# An antibody Fv against ribosomal protein L30e

The target was 50S ribosomal protein L30e from Candidatus Thermoplasmatota.

Target sequence: MEEQELLRELRRAAESGRITIGLRTTRKALKRGELRLIIAASNCPDEELISKEEIEGVKVIRVSRRNTDLGAFIGKPFPVSVVGIVDPGNSKILQVAGVS

Starting Fv, numbered sequentially along each chain: VH: EVQLVESGAEVKKPGASVKVSCKASGYTGIELAFHWVRQAPGQRLEWMGWISTVTGIIKYSQKFQDRVTITRDTSASTAYMELSSLRSEDTAIYYCARQVASSGPGYYGGDDVRMEYWGQGTLVTVSS VL: QSALTQPASVSGSPGQSITISCTGTSSNIGYDDYVSWFQQHPGKAPKLMLYDVSKRSSGVSSRFSGSKSGNTASLTISGLQAEDEADYYCSSEDEDARYVFGGGTKLTVL

Predicted starting complex, target first:
Amino acid sequence: MEEQELLRELRRAAESGRITIGLRTTRKALKRGELRLIIAASNCPDEELISKEEIEGVKVIRVSRRNTDLGAFIGKPFPVSVVGIVDPGNSKILQVAGVS
Amino acid sequence: EVQLVESGAEVKKPGASVKVSCKASGYTGIELAFHWVRQAPGQRLEWMGWISTVTGIIKYSQKFQDRVTITRDTSASTAYMELSSLRSEDTAIYYCARQVASSGPGYYGGDDVRMEYWGQGTLVTVSS
Amino acid sequence: QSALTQPASVSGSPGQSITISCTGTSSNIGYDDYVSWFQQHPGKAPKLMLYDVSKRSSGVSSRFSGSKSGNTASLTISGLQAEDEADYYCSSEDEDARYVFGGGTKLTVL
């Protein structure tokens, strides 16, 4: 898996699809069975998200970007530790992440 | 046009099992789950559980969790609900409902999720 | 999971407004804004009227409105019409992503 391609497709998903941002919202959507993929910043404070490759049936990918970089990448002026994919939109993020 | 078509009415003896199907067609928006909801004659709606069409994760009502099994056939856009060890009080109409969210770009805050589409209901009668 | 509490019946005359209450707990109604209202005519499946407390489903008249305060949600129907006569159910998602319905309210239009 190429991280640069994943992050490029994440940007497309943010623009054309529906994503969660932040730990609280992402955990809520996870509990509701709404997420297709979770992407965590390298310094995500949630120990379960940084230690597992899958949680409650949802794949978790930890990227090398810190939360400040991830936030900036998706157009937010604040740090973002985790992003969840609800609708990939026009992106290929699920294919790139290996989600079937 | 979104449609949910349920299997036909069933008559069962106490102690038997019943399996009701719900086939979805006519996609619109973001499809998240199938719910199963039953209604005994003259009684309130009772939620039985949902299965995620995204991950396959299942959440059951605590009341029914020991007797209900919810499954899905992804290739046929169909969900199933099986209720075992039937009793006379299980006589009810069994509905499926399709949980959806609005499509379109934006950040998801957990809103716009709703049970928009309902099947016609399947009458299950349990009698000796 | 306990049913949400609704009045058993409510009545009103054509043109009047009525309100149906739905009371739960801090773990369901009070947890978040995941409250829905369904209309059910005899022999028919439930129809979604409102979701997220106050958002109308597509094609639902603006005569239907909703609100929430604490652990109690309310459905208000203004300008009552004969076709509004039906059973009304509230529902809520709780903090564990389980759902619960209210006991139902029979609305009679006199």

All structures and binding effects here, however plausible, were computed rather than measured.

## Heavy-chain loops near the target's Arg18 and Arg32

Heavy-chain Leu32 to Tyr came out far behind the starting design in predicted affinity. The leucine had rested against the target's Glu34, and the variant could not be placed reliably on the target. The aromatic ring may have been too bulky.

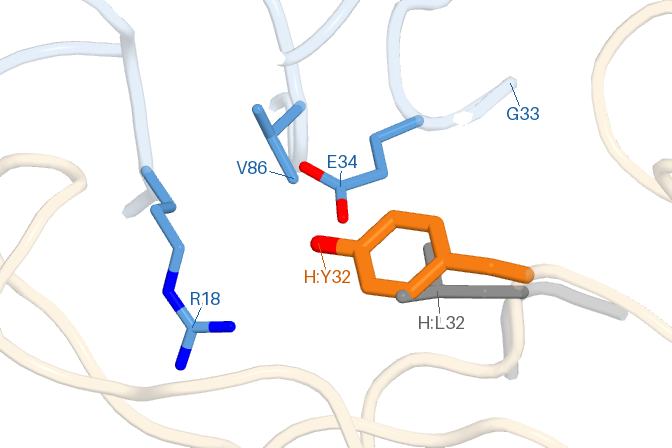
Heavy-chain Leu32 to Tyr near target Glu34, with the old side chain gray, the new one orange and target residues blue. Dashes in these pictures mark polar contacts in a single prediction; the discussion ignores those that don't recur across predictions.

With heavy-chain Ser102 to Ala, predicted affinity fell. Either side chain only grazed the target's Arg18, but the salt bridge from heavy-chain Asp112 to that arginine disappeared. Perhaps the hydroxyl had helped organize the loop.

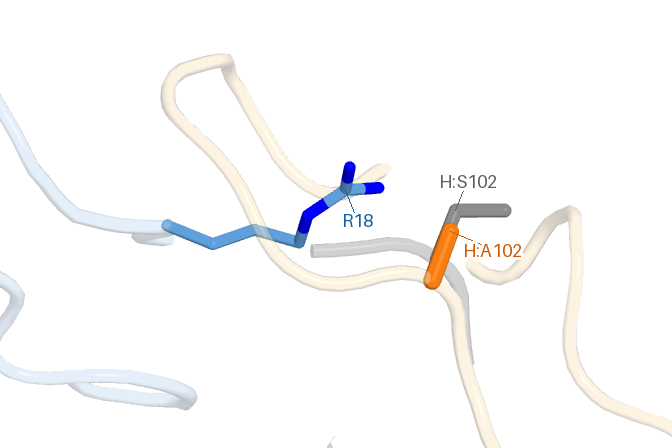
Heavy-chain Ser102 to Ala beside target Arg18.

Heavy-chain Gly110 to Trp weakened modelled engagement. The glycine backbone had hydrogen-bonded to the target's Arg32, and with tryptophan no dependable binding arrangement emerged.

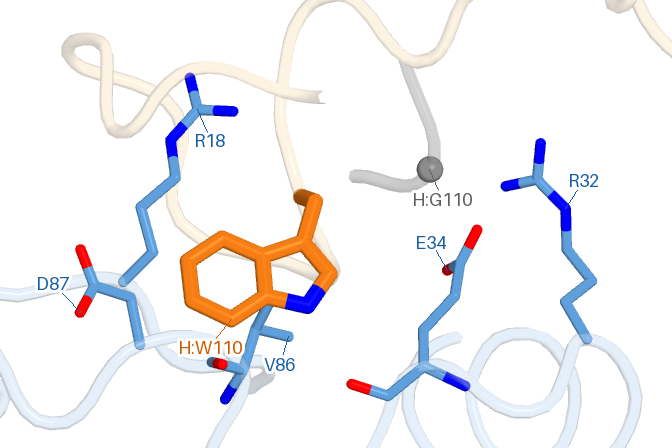
Heavy-chain Gly110 to Trp, laid onto the earlier design's pose, near target Arg32 and Glu34.

The computed effect of heavy-chain Val113 to Ile was a large reduction in binding. Valine had leaned on the target's Arg32. Just one extra carbon left the docking uncertain, suggesting a snug fit.

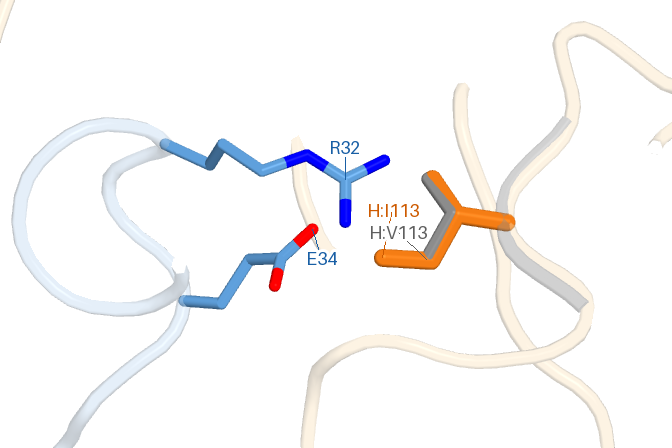
Heavy-chain Val113 to Ile, laid onto the earlier design's pose, near target Arg32 and Glu34.

Pairing heavy-chain Thr55 to Leu with heavy-chain Pro105 to Ile greatly diminished predicted binding. The threonine had brushed the target's Leu35 and Val58, while the proline lay against its Ser16. No convincing complex formed in the prediction, and neither mutation could be singled out.

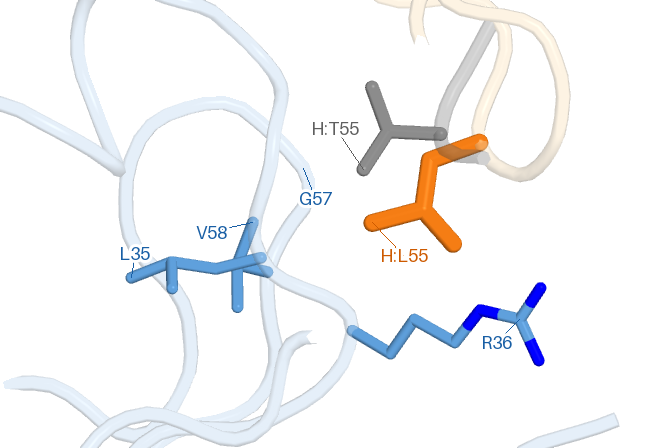
Heavy-chain Thr55 to Leu near target Leu35 and Val58.

Predicted affinity for heavy-chain Gly110 to Tyr went down sharply. Like tryptophan, tyrosine left the Fv without a trustworthy placement. The backbone bond to the target's Arg32 may have depended on glycine's small size or flexibility.

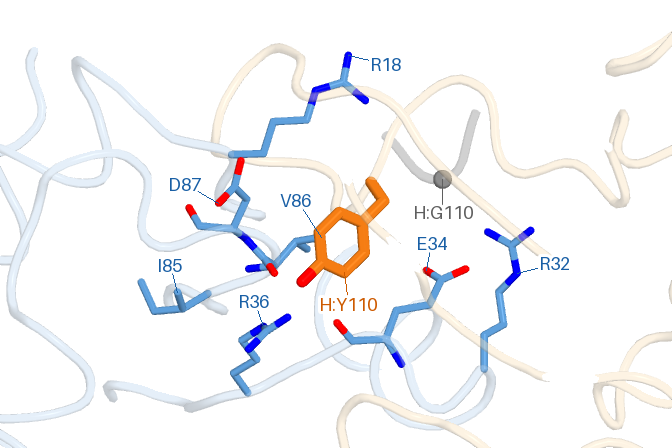
Heavy-chain Gly110 to Tyr, laid onto the earlier design's pose, near target Arg32 and Glu34.

A variant combining heavy-chain Val54 to Ala and heavy-chain Val113 to Gln finished far behind the incumbent, still the starting design, in predicted affinity. The valines had contacted the target's Arg36 and Arg32, respectively, and the new complex was poorly defined. Either mutation could have been responsible, though the result again fitted a preference for valine at 113.

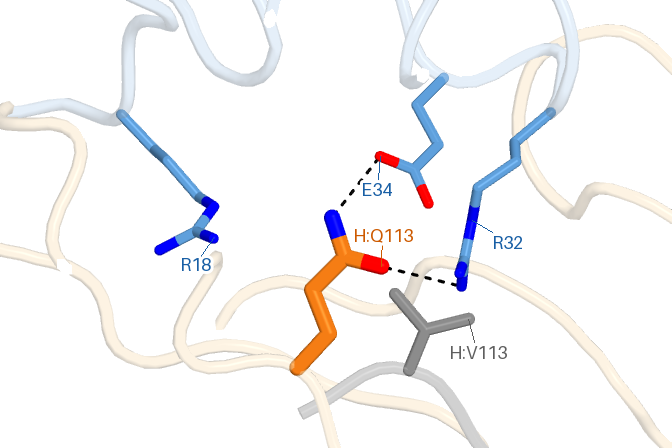
Heavy-chain Val113 to Gln near target Arg32 and Glu34.

## CDR-H3 along the target's Arg18 strand

With heavy-chain Ala101 to Leu, predicted affinity rose greatly, and this variant became the incumbent. Alanine had made no lasting contact, whereas leucine reached the target's Arg18, and the heavy-chain Gly104 backbone gained a hydrogen bond to that residue. Arginine's long hydrocarbon stem offers a surface for nonpolar packing. These gains apparently outweighed losing the heavy-chain Asp112 salt bridge to Arg18 and the packing of light-chain Tyr34 against the target's Lys28.

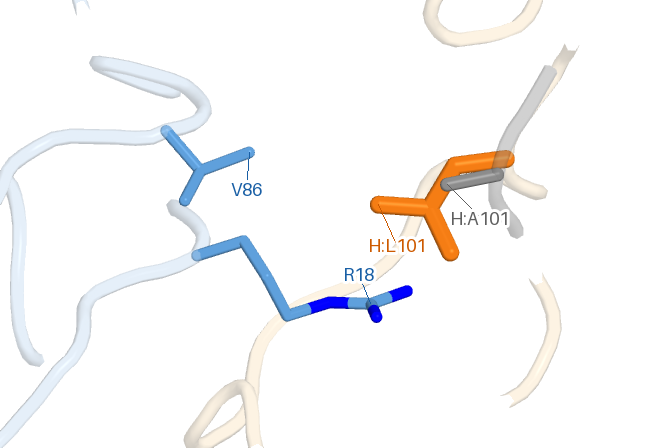
Heavy-chain Ala101 to Leu near target Arg18 and Val86.

Modelled engagement waned with heavy-chain Gly106 to Tyr plus light-chain Tyr34 to Asp. The new tyrosine lay against the target's Ala14 and Glu15 and kept glycine's backbone bond to Ile19, but not the one to Gly17. The aspartate traded packing on the target's Arg32 for salt bridges to it and Lys28. Although new contacts formed elsewhere, heavy-chain Gly104 lost its bond to Arg18, and heavy-chain Pro105 left the target's Ser16. Added charge pairs may not have compensated for a disturbed loop.

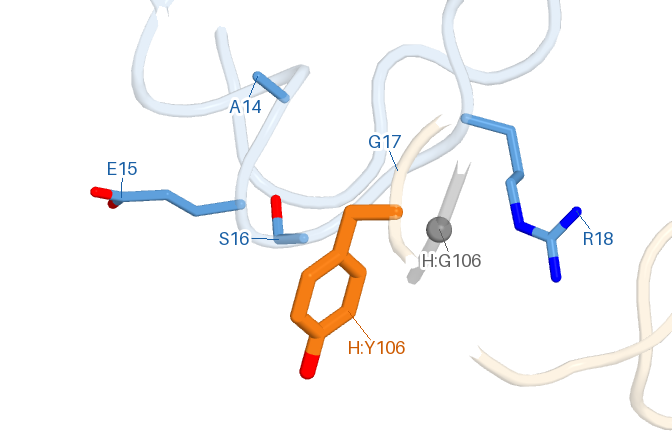
Heavy-chain Gly106 to Tyr near target Ala14, Glu15 and Gly17.

The joint effect of heavy-chain Ile30 to Val and heavy-chain Tyr108 to Arg was a steep reduction in predicted binding. Ile30 had touched the target's Asp87. Tyr108 had nestled among its Arg18, Thr20, Glu34 and Val86, hydrogen-bonding to Arg32, Glu34 and the Ile19 backbone. The variant had no reliable fit. Replacing so well-connected a ring with a positive charge between arginines seemed the likelier cause, though it was not tested alone.

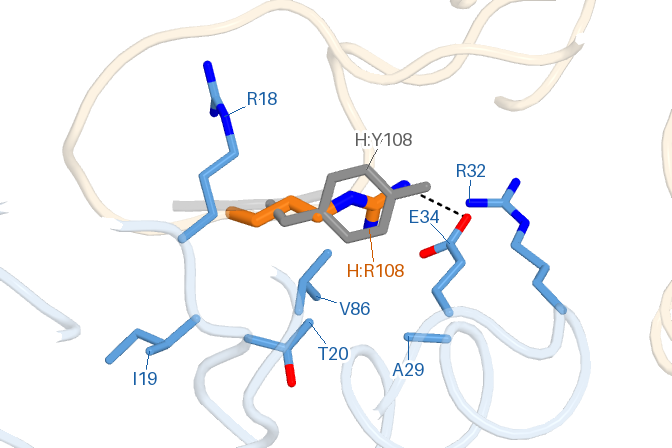
Heavy-chain Tyr108 to Arg among target Arg18, Thr20, Arg32, Glu34 and Val86.

## CDR-H2 and the target's Gly33 loop

Heavy-chain Val54 to Ile, together with heavy-chain Ser103 to Arg, enhanced predicted binding, and both were carried forward. Isoleucine kept valine's contact with the target's Arg36 but not with Leu35. Where serine had skimmed the target's Arg18, arginine formed a salt bridge with its Asp87. That charge pairing was a plausible, though unproven, source of the gain.

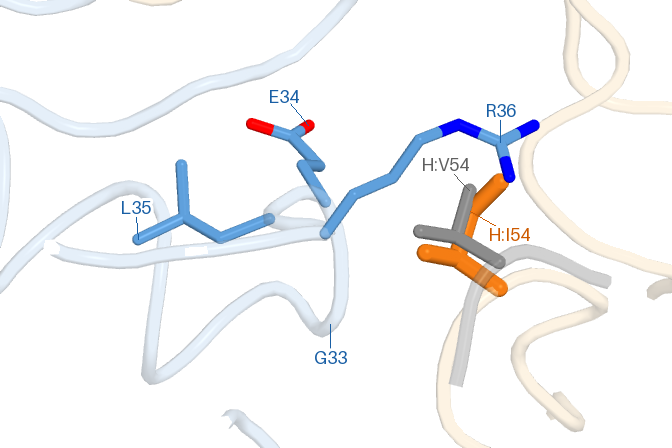
Heavy-chain Val54 to Ile near target Leu35 and Arg36.

Predicted affinity went up with heavy-chain Thr55 to Asn and heavy-chain Ile57 to Leu, giving a new incumbent. Asparagine retained threonine's contact with the target's Gly33 and added hydrogen bonds to the Gly33 and Leu35 backbone, a job that suits an amide. Position 57 shifted from the target's Glu56 to Gly33. Heavy-chain Trp50 also reached Gly33, and heavy-chain Ile54 met the target's Glu34 and Leu35. Together, the mutations appeared to seat CDR-H2 more closely.

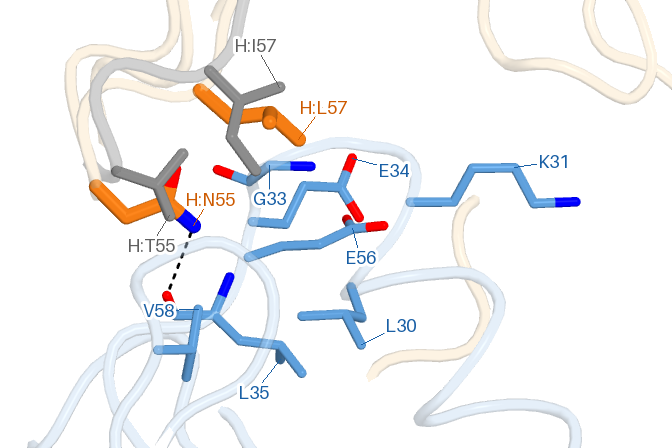
Heavy-chain Thr55 to Asn and Ile57 to Leu near target Gly33, Leu35 and Glu56.

Heavy-chain Leu57 to Ile with light-chain Asp32 to Pro trailed the incumbent badly in predicted affinity. Isoleucine kept the contact with the target's Gly33 and regained Glu56. Proline, being uncharged, gave up aspartate's salt bridge to the target's Lys28 and hardly reached it or Arg24. Heavy-chain Trp50 lost Gly33 and heavy-chain Gly110 lost its bond to Arg32, although the Asp112 bridge returned. Since earlier incumbents had carried Ile57, proline was the stronger suspect.

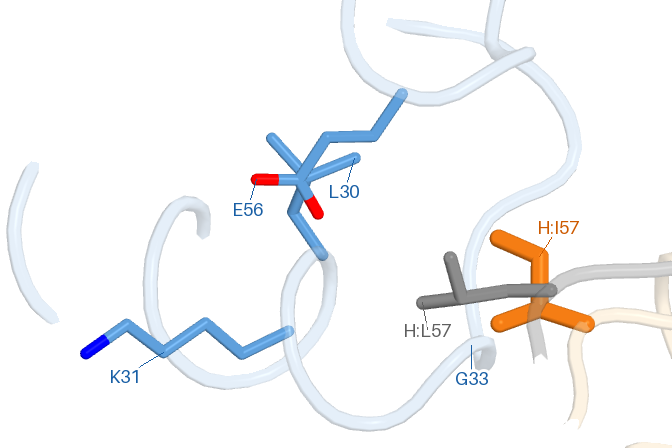
Heavy-chain Leu57 to Ile near target Gly33 and Glu56.

## Around the target's Ser16, Lys31 and Asp87

With heavy-chain Pro105 to Ser and light-chain Ala97 to Gly, predicted affinity dropped. Serine still met the target's Ser16, but glycine lost alanine's packing against its Lys31 and Arg32. Hydrogen bonds from heavy-chain Asn55 to the target's Gly33 and from heavy-chain Gly104 to its Arg18 also vanished. Both mutations add backbone freedom, which may have loosened the loops.

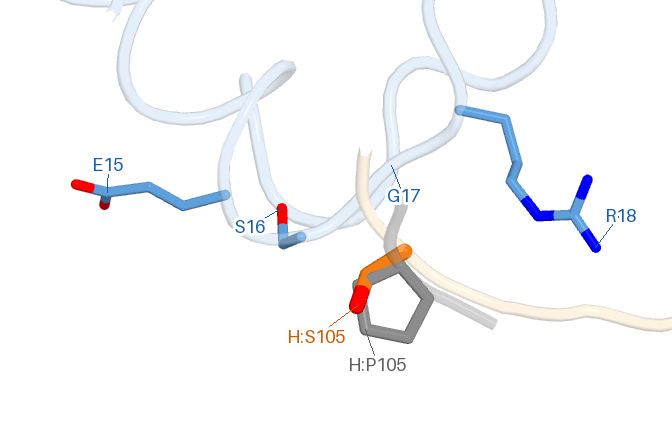
Heavy-chain Pro105 to Ser near target Ser16 and Arg18.

Modelled engagement persisted essentially unchanged with heavy-chain Ile30 to Leu, and the incumbent stayed. Isoleucine had rested on the target's Asp87, while leucine only brushed it and Val86, suggesting that this contact contributed little.

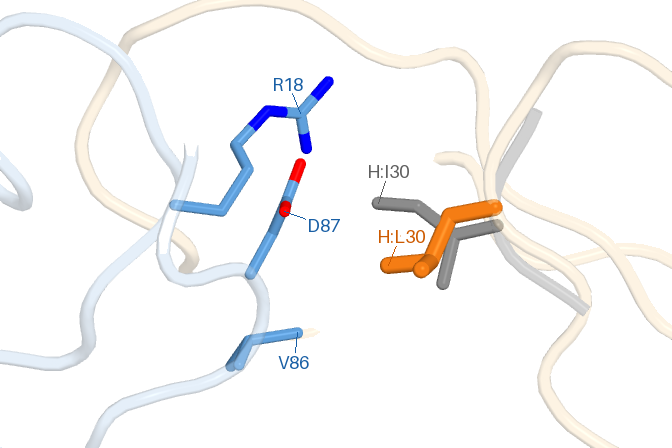
Heavy-chain Ile30 to Leu near target Val86 and Asp87.

## The whole interface

The best design carried heavy-chain Ile54, Asn55, Leu57, Leu101 and Arg103. Its interface was confidently modelled, and its predicted binding far exceeded that of the starting Fv.

Final sequence: VH: EVQLVESGAEVKKPGASVKVSCKASGYTGIELAFHWVRQAPGQRLEWMGWISTINGLIKYSQKFQDRVTITRDTSASTAYMELSSLRSEDTAIYYCARQVLSRGPGYYGGDDVRMEYWGQGTLVTVSS VL: QSALTQPASVSGSPGQSITISCTGTSSNIGYDDYVSWFQQHPGKAPKLMLYDVSKRSSGVSSRFSGSKSGNTASLTISGLQAEDEADYYCSSEDEDARYVFGGGTKLTVL

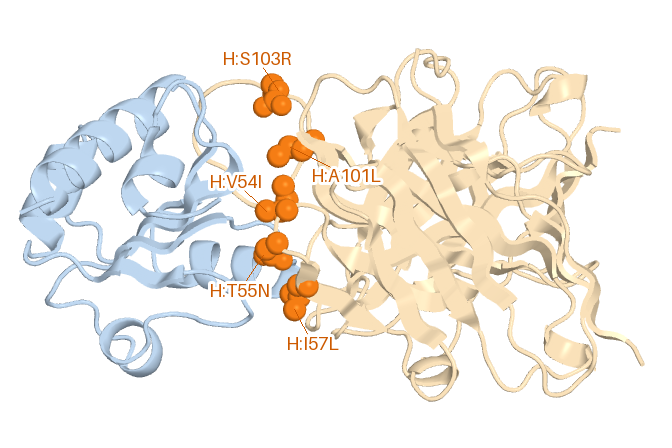
The final complex, with the target pale blue, the binder pale orange and side chains differing from the start as orange spheres.

Along the target's Gly17 to Thr20 stretch, the predictions favored backbone pairing through heavy-chain Gly106 and Tyr108, with the aromatic Tyr107 and Tyr108 packed alongside. They also favored a nonpolar side chain at heavy-chain 101, against the target's Arg18. The preferred mutation pairs put a positive charge at heavy-chain 103, opposite the target's Asp87, and an amide flanked by aliphatic residues at heavy-chain 55, on its Gly33 loop.

Around the target's Lys28, Lys31 and Arg32, the favored design kept the acidic light-chain Asp32 and Glu93, with packing from light-chain Tyr34 and Ala97. The predictions argued against aromatics at heavy-chain 32 and 110 and larger residues at heavy-chain 113. More tentatively, since these changes came in pairs, they discouraged replacing heavy-chain Pro105, Gly106 or Tyr108, or removing the charge at light-chain 32.